# Editing a minibinder against a SIMPL domain-containing protein

The target is a SIMPL domain-containing protein from Bacillales.

Target sequence: MYYSYPGYQNMGFRQPNDQAKLNRLTVTGEGSVSAVPDQAMITIGVITENMNLSTAQKENAAKTSSVINALMSLGISQQDIQTSSYRIEPQYNYENGQQTFRGYRVEHQLQVTVKDISKTGQVIDQAVASGANSVSSIQFTVSNPDAFYNQALTAAIQNAQQKAVSMARALQVTLQPVPIVVQELSQPLPPTPVPFQAATLAQGAGTPIQPGENKITATVKIEYTYS

Starting binder: DDDDDDDDDDDDRLRGVIRTPNIDYEEFMEIMDEFAELLEEFGGYVVFYVRNNDDNIDFEYEFRGPDGEDREEFERKFERAVEEVKEIIEDR

This is the structural model for those sequences.
Amino acid sequence: MYYSYPGYQNMGFRQPNDQAKLNRLTVTGEGSVSAVPDQAMITIGVITENMNLSTAQKENAAKTSSVINALMSLGISQQDIQTSSYRIEPQYNYENGQQTFRGYRVEHQLQVTVKDISKTGQVIDQAVASGANSVSSIQFTVSNPDAFYNQALTAAIQNAQQKAVSMARALQVTLQPVPIVVQELSQPLPPTPVPFQAATLAQGAGTPIQPGENKITATVKIEYTYS
Amino acid sequence: DDDDDDDDDDDDRLRGVIRTPNIDYEEFMEIMDEFAELLEEFGGYVVFYVRNNDDNIDFEYEFRGPDGEDREEFERKFERAVEEVKEIIEDR
């Protein structure tokens, strides 16, 4: 017959942890959330040309300042109007195989964040009225991608747990429901741009365009024990 | 674009990054003026790609200047222009 002292046996000699370390179940979970865009990011440009570069730049600066001021008057904050590129290029005409200098082209592109999507058309119209002469992209984004990413993380964890339960059932083992490791494998990503051609018709010059949904995905790795 | 330029594949381009604290529009235009003077004298082109970060702005530039006999003088003046831009940044 077997004897044991309760206190001595509780000193960790027969810990379930040794058996649990042998019996591990590892799963990867994926989750995603569809987010409806609530912002637009518009690339608006001011292009000027002149034989004299300094003149082209000064005209560009005046028009760009007028655009910025007009957009701020619509309620767009200054930090939501940012330069994305500035380009100076010589321009040439090509006639009878000859290249003749035409002047300098100065292009100043602004990235404008419109936090009220319904004002996207008004913003573009006002920018053009104030001196902008290029609209090169419209992208629809979400303002709080971290909140959606956290929802995707939750979904990823639930997916992994469902996989672990299914695997434990198939093996006819008892899953310990508290995981011993949870590892985030993904990171928040910037919103994926909506294709330009879908967005270029949003101005009511033709068919209205609805913003698509952004898909935000998370991936986790979870380790369980079983008995 | 016209492709009679069987040019050098890109070895004649000067590239770099200028990182600044947040600068206002007037300071940005001062920086552009330094490079515009080179373009008026020597020709070529410049492109700045601007990346706005939380605490700073990265200006990635690509500058194409003249070939041949003017190249050495252009490069000296380009280096001086870069130093003037750094001084503008440091005086903030």

Every structure and outcome here is a computed prediction, and none has been measured.

## Round 1: alanine 36 to lysine, glutamate 40 to leucine

Problem: What is the expected binding outcome of these edits to the binder's second helix?

Solution: Probably diminished binding. Neither version settles convincingly on the target, so contacts cannot explain the difference. The starting design remains the template, the best design so far and the basis for the next edits.

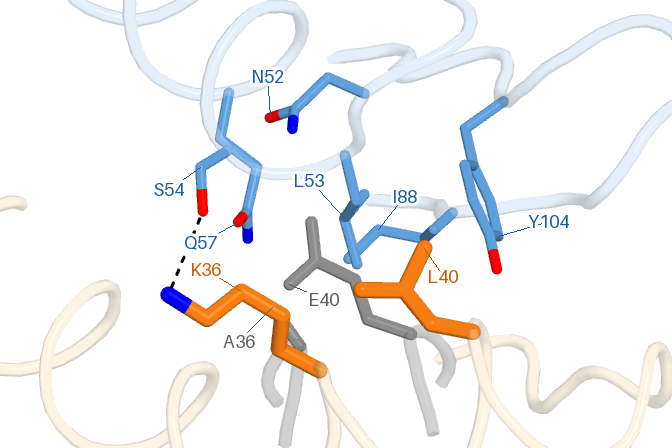
Alanine 36 to lysine and glutamate 40 to leucine, old side chains gray and new orange, with target residues including Leu53 and Gln57 in blue. In every panel, a dashed line is a polar contact in that particular model; a bond that most other predictions lack is treated as absent in the text.

## Round 2: leucine 14 to arginine, aspartate 33 to alanine, valine 50 to alanine

Problem: Do these edits reduce how well the binder holds onto the target?

Solution: No, the predicted hold becomes firmer, and this becomes the template. The binder now docks in a definite position. Ala50, in its second strand, rests against target Ser84, and their backbones hydrogen-bond. Binder Ala33, in the second helix, grazes target Gln57, while binder Arg14, in the first strand, makes no lasting contact. Smaller side chains may allow a closer approach, but no edit is tested alone.

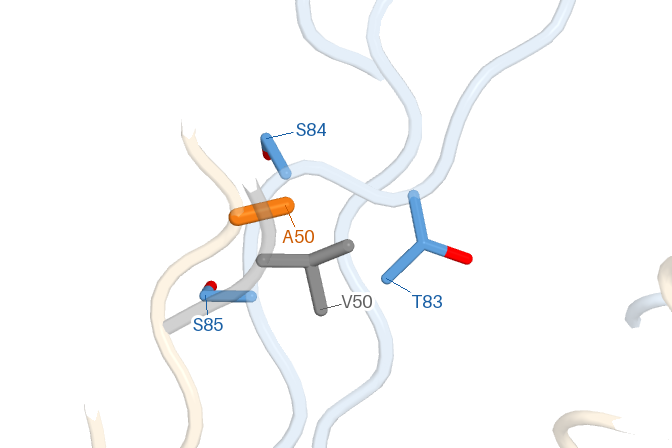
Valine 50 to alanine, with target Thr83, Ser84 and Ser85.

## Round 3: methionine 29 to lysine, valine 47 to threonine

Problem: Does this pair of edits improve binding?

Solution: No, it makes predicted binding far worse, and the template stays. The binder's helical Met29 lies against target Ala61, Tyr86 and His108, and its strand residue Val47 against target Arg87. With the edits, no reliable docking remains. Burying a charged lysine in place of an oily methionine is a plausible cost, though the polar threonine may contribute.

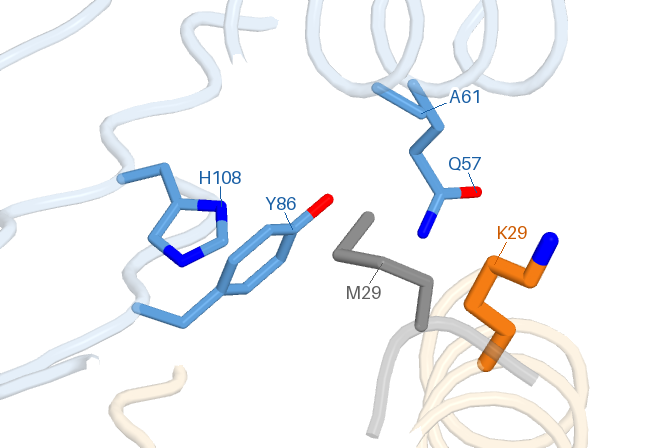
Methionine 29 to lysine, with target Ala61, Tyr86 and His108.

## Round 4: alanine 33 to glutamine, glycine 44 to valine, valine 47 to lysine

Problem: True or false: these edits would boost the binder's affinity.

Solution: False; computed affinity drops sharply, so they are discarded. In the template, Ala33 and the loop residue Gly44 only brush target Gln57 and Pro90, respectively. The variant's placement is uncertain. Lysine replacing Val47 could repel target Arg87, and valine could strain a loop that suits glycine.

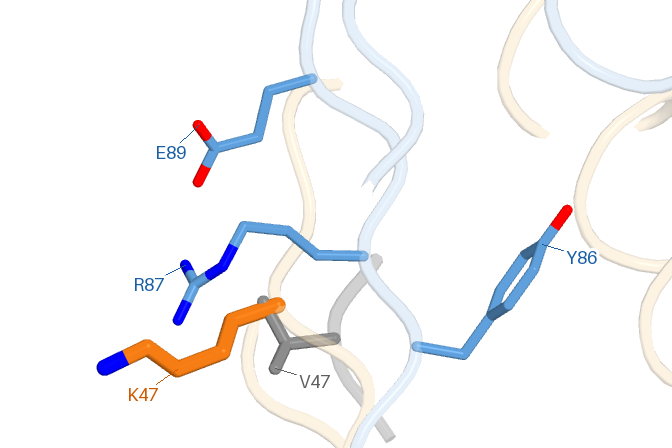
Valine 47 to lysine, with target Tyr86, Arg87 and Glu89.

## Round 5: tyrosine 25 to glutamine, alanine 33 to serine

Problem: True or false: these edits make a weaker binder.

Solution: False, it is predicted to be much stronger, and both edits enter the template. Binder Tyr25, in the second helix, leans on target Ser65 and Ile68. Its replacement, Gln25, meets target Ile68 and Thr83, hydrogen-bonding to Thr83 and the backbone of Ile81. The slimmer amide seems to reach polar groups that the ring leaves unpaired. Binder Ser33 skims target Gln57 just as alanine does, though its share cannot be separated.

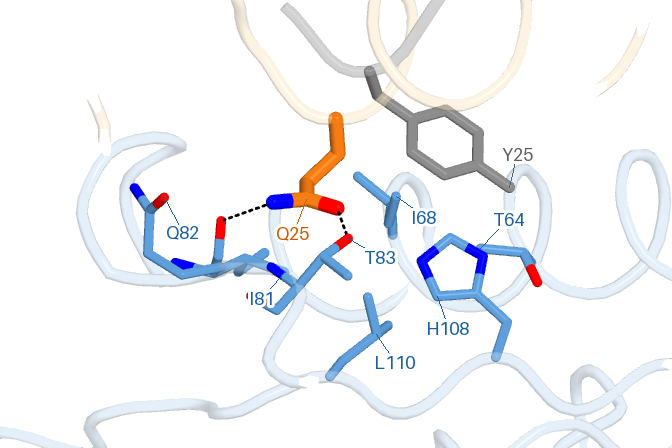
Tyrosine 25 to glutamine, with target Ile68, Ile81 and Thr83.

## Round 6: tyrosine 49 to aspartate, aspartate 70 to serine

Problem: Is this pair neutral as far as binding goes?

Solution: No, it is predicted to be highly detrimental, and the template stands. Binder strand position 49 trades packing against target Ser85 for a salt bridge with target Arg87. Position 70, in the binder's third helix, has no stable contact either way. Despite gains elsewhere, binder Leu39 loses target Ile88 and binder Glu40 stops packing against target Leu53. The charge pair apparently cannot repay the lost packing.

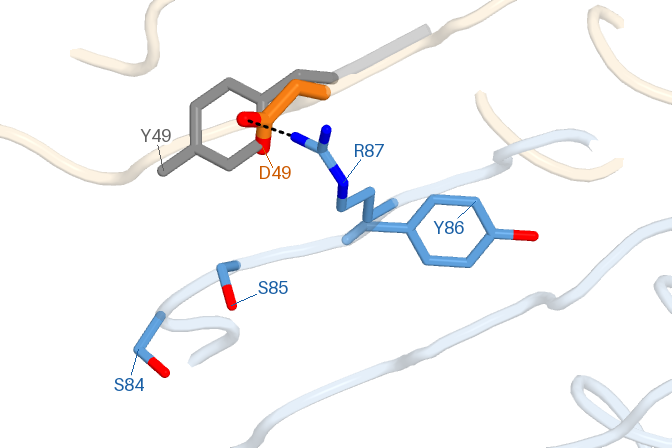
Tyrosine 49 to aspartate, with target Ser85 and Arg87.

## Round 7: glutamine 25 to tyrosine, methionine 32 to alanine

Problem: What is the expected binding outcome of these helix edits?

Solution: Probably greatly diminished binding, so neither is kept. The variant has no dependable bound arrangement. It gives up the binder's Gln25 amide, which bonds to target Ile81 and Thr83, and shortens its Met32, which covers target Tyr86. Either loss could matter.

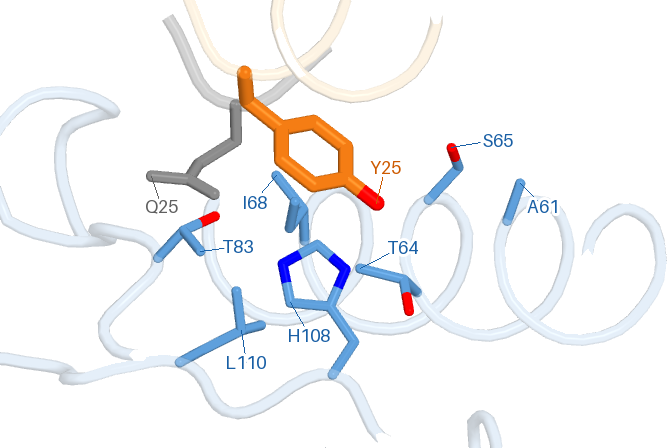
Glutamine 25 to tyrosine, with target Ser65, Ile68 and Thr83.

## Round 8: glutamate 26 to leucine, serine 33 to asparagine, leucine 39 to alanine

Problem: Do these edits loosen the binder's hold?

Solution: Yes, the modelled hold is greatly reduced, and the template is unchanged. Docking becomes uncertain. Of these binder helix residues, Glu26 has no consistent partner and Ser33 hardly reaches target Gln57, whereas Leu39 nestles against target Ile88. Trimming that hydrophobic contact is the likeliest cause, although it is not isolated.

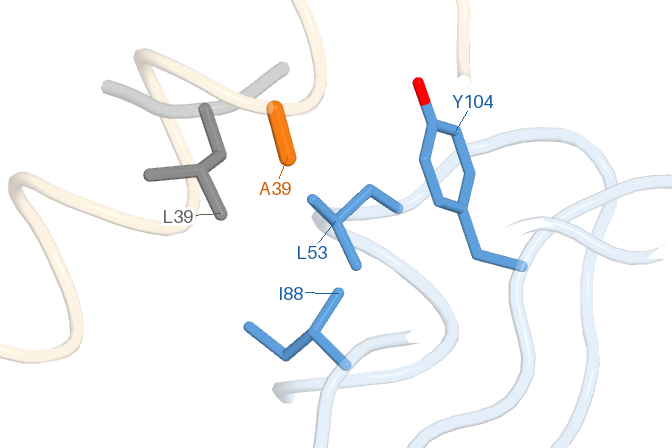
Leucine 39 to alanine, with target Leu53, Ile88 and Tyr104.

## Round 9: methionine 32 to alanine, tyrosine 49 to aspartate

Problem: Does this combination improve binding?

Solution: No, predicted binding is far worse, and both edits are dropped. Binder Ala32 still touches target Tyr86, but offers less surface than methionine. Binder Asp49 again pairs with target Arg87 instead of lying on Ser85, and binder Ala36 loses target Gln57. Large side chains seem valuable here, even when the alternative brings a salt bridge.

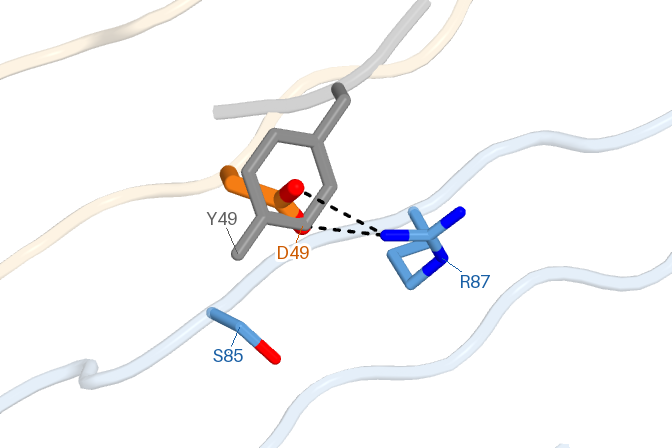
Tyrosine 49 to aspartate, with target Ser85 and Arg87.

## Round 10: alanine 36 to isoleucine, arginine 64 to lysine

Problem: True or false: these edits would raise affinity for the target.

Solution: False; predicted affinity goes down, and the template stays. Binder Ala36 meets only target Gln57, while isoleucine also reaches target Leu53 and Ile88. Binder loop position 64 loses a faint contact with target Glu89. Elsewhere, binder Asn52 gains target Gln82, but binder Met29 loses target His108. The added bulk may shift the helix, so new contacts need not mean a better fit.

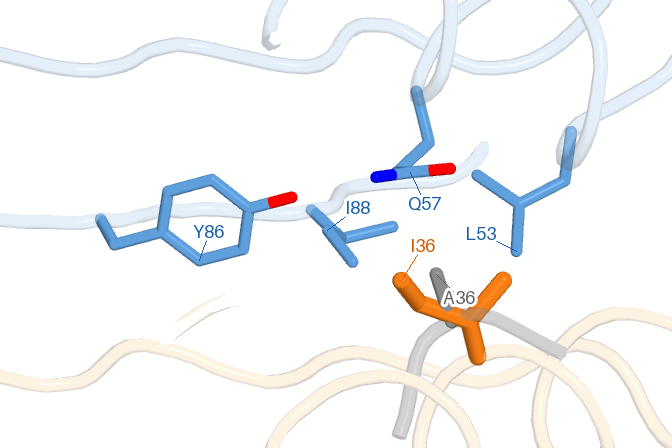
Alanine 36 to isoleucine, with target Leu53, Gln57 and Ile88.

## Round 11: phenylalanine 28 to leucine, alanine 36 to proline

Problem: True or false: this pair weakens binding.

Solution: True, binding is predicted to be much weaker, so the pair is set aside. Binder Phe28 spans target Thr83, Tyr86 and His108, whereas leucine retains only Thr83. Binder Pro36 keeps target Gln57 and adds Leu53, and other contacts appear too. However, proline lacks the backbone hydrogen that a helix uses, so helix strain and the missing aromatic ring are both plausible causes.

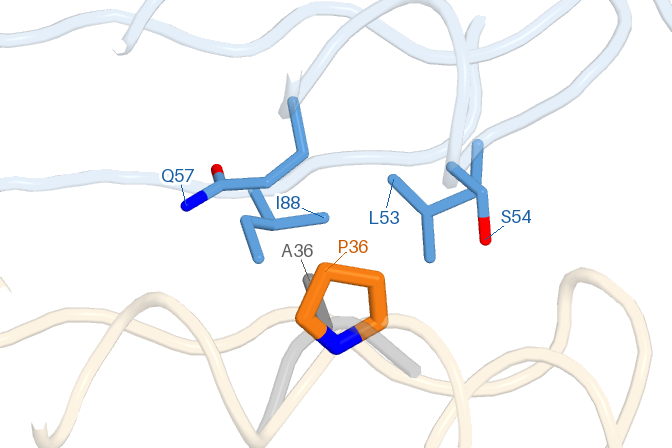
Alanine 36 to proline, with target Leu53 and Gln57.

## Round 12: glutamate 40 to histidine, phenylalanine 48 to leucine

Problem: Are these edits neutral for binding?

Solution: No, they are computed to be very detrimental, and neither is retained. Binder Glu40 sits against target Leu53 and Ser54, hydrogen-bonding to Asn52 and the Ser54 backbone there. Binder Phe48 both pairs backbones with target Ile88 and presses against it. The variant finds no convincing position. Histidine may replace the carboxylate poorly, and leucine may underfill the ring's space.

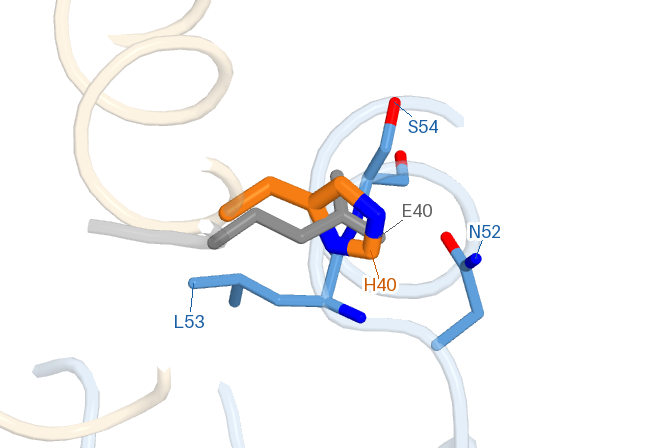
Glutamate 40 to histidine, with target Asn52, Leu53 and Ser54.

## Round 13: aspartate 24 to proline, serine 33 to alanine

Problem: What is the expected binding outcome of this pair?

Solution: Probably improved binding, and both edits join the template. Before and after, binder loop position 24 only grazes target Gln78, as binder position 33 does target Gln57, so these contacts do not explain the gain. Proline may stiffen the loop entering the second helix, and alanine favors a helix more than serine does.

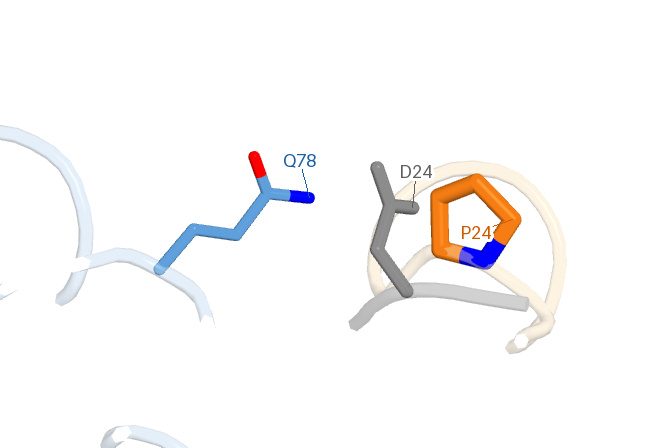
Aspartate 24 to proline, with target Gln78.

## Round 14: methionine 29 to lysine, glycine 44 to proline

Problem: Do these edits reduce the binder's grip?

Solution: Yes, the predicted grip is far weaker, and the template stands. Binder Met29 now fits against target Ala61, Thr64 and His108, while the binder's Gly44 backbone hydrogen-bonds to target Tyr92 and Tyr104. Reliable docking disappears, as with earlier variants at either position. A buried charge, a constrained loop or both could be responsible.

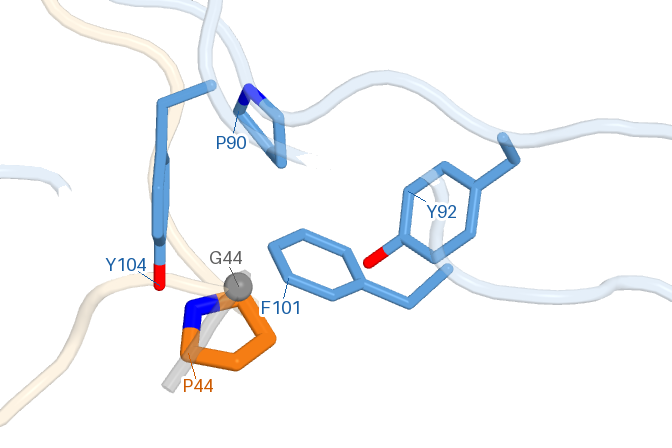
Glycine 44 to proline, with target Pro90, Tyr92 and Tyr104.

## Round 15: alanine 50 to leucine, arginine 51 to threonine

Problem: Do these strand edits improve binding?

Solution: No, modelled binding is much worse, so they are discarded. In the current template, Ala50 pairs backbones with target Tyr86. Leucine pairs with target Ser84 instead, resting on it and Thr83. Binder position 51 loses its light touch on target Ser84 and Ser85. Binder Val46 now pairs with target Ile88, and binder Gly44 loses its bonds to target Tyr92 and Tyr104. This suggests that the strand slides out of register, perhaps to accommodate leucine.

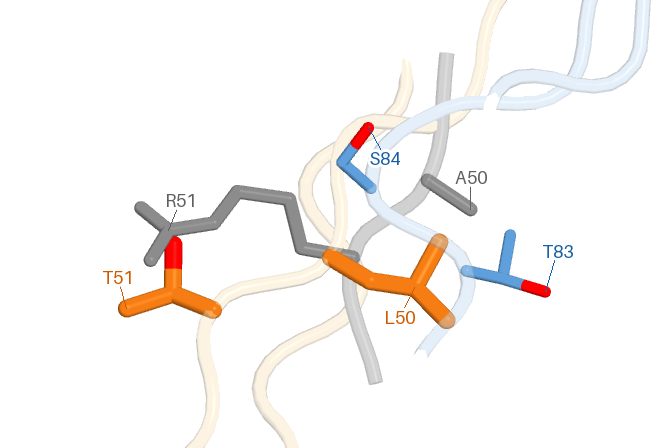
Alanine 50 to leucine and arginine 51 to threonine, with target Thr83 and Ser84.

## Round 16: methionine 32 to alanine, aspartate 54 to glycine

Problem: True or false: this pair would boost affinity.

Solution: False; expected affinity falls steeply, and the template is unchanged. Binder position 32 still meets target Tyr86, binder loop position 54 loses only a marginal contact with target Gln82, and hydrogen bonds appear elsewhere. The contacts therefore explain little. Every variant with Ala32 fares much worse, suggesting that methionine's bulk matters, although each carries another edit.

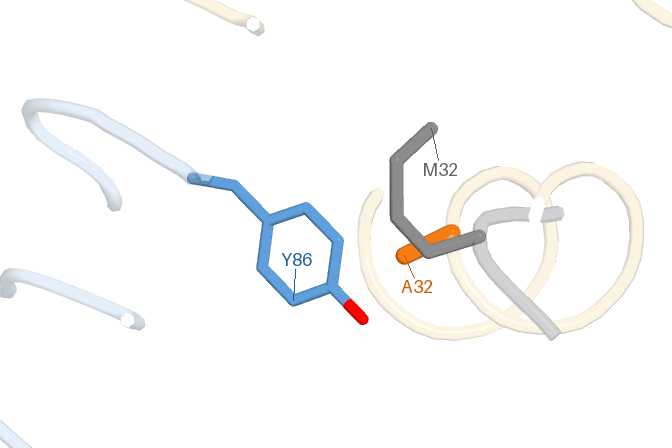
Methionine 32 to alanine, with target Tyr86.

## Round 17: glutamine 25 to glutamate, glutamate 40 to phenylalanine, tyrosine 49 to methionine

Problem: True or false: these edits make a weaker binder.

Solution: True, it is predicted to be far weaker, and none is kept. No clear docking survives. Glutamate cannot donate hydrogen bonds as binder Gln25 can beside target Thr83. Phenylalanine cannot reproduce binder Glu40's bonds to the backbone of target Leu53 and Ser54. Methionine removes the binder's Tyr49 ring from target Ser85 and Arg87. Any of these could contribute.

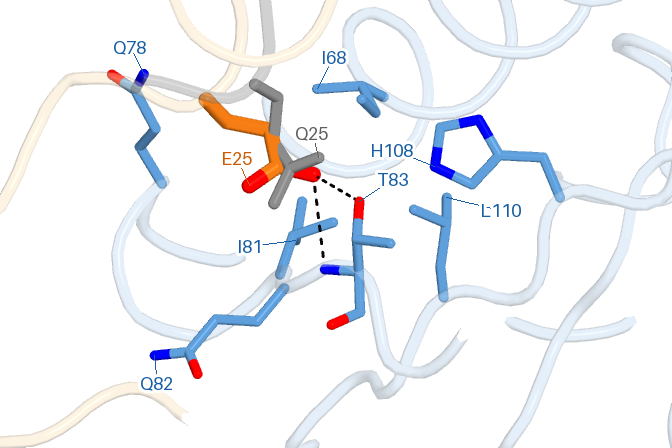
Glutamine 25 to glutamate, with target Ile68, Ile81 and Thr83.

## The resulting design and what the target wants

The best design is the round 13 template, predicted to bind far better than the start and with a confidently modelled interface. It carries leucine 14 to arginine, aspartate 24 to proline, tyrosine 25 to glutamine, aspartate 33 to alanine and valine 50 to alanine.

Final binder: DDDDDDDDDDDDRRRGVIRTPNIPQEEFMEIMAEFAELLEEFGGYVVFYARNNDDNIDFEYEFRGPDGEDREEFERKFERAVEEVKEIIEDR

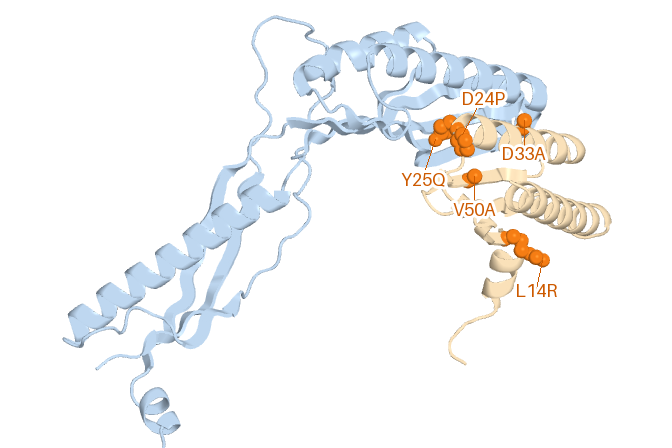
The final complex, with the target pale blue, the binder pale orange and side chains that differ from the start as orange spheres.

The predictions favor a helix and a strand working together, though preferences at single positions are inferred from combined edits. Along the binder's helix, they favor an amide at 25 for target Thr83, an aromatic ring at 28 and methionines at 29 and 32 around target Tyr86 and His108. They also favor small residues at 33 and 36, leucine at 39 against target Ile88, and glutamate at 40 for the backbone of target Leu53 and Ser54.

In the binder's loop and strand, they favor glycine at 44, valine at 47, aromatic rings at 48 and 49, and alanine at 50, with backbone pairing to target Tyr86 and Ile88. They disfavor lysine at binder positions 29 and 47, aspartate at 49, added bulk at 36, 44 and 50, and trimming the helix's large hydrophobic side chains.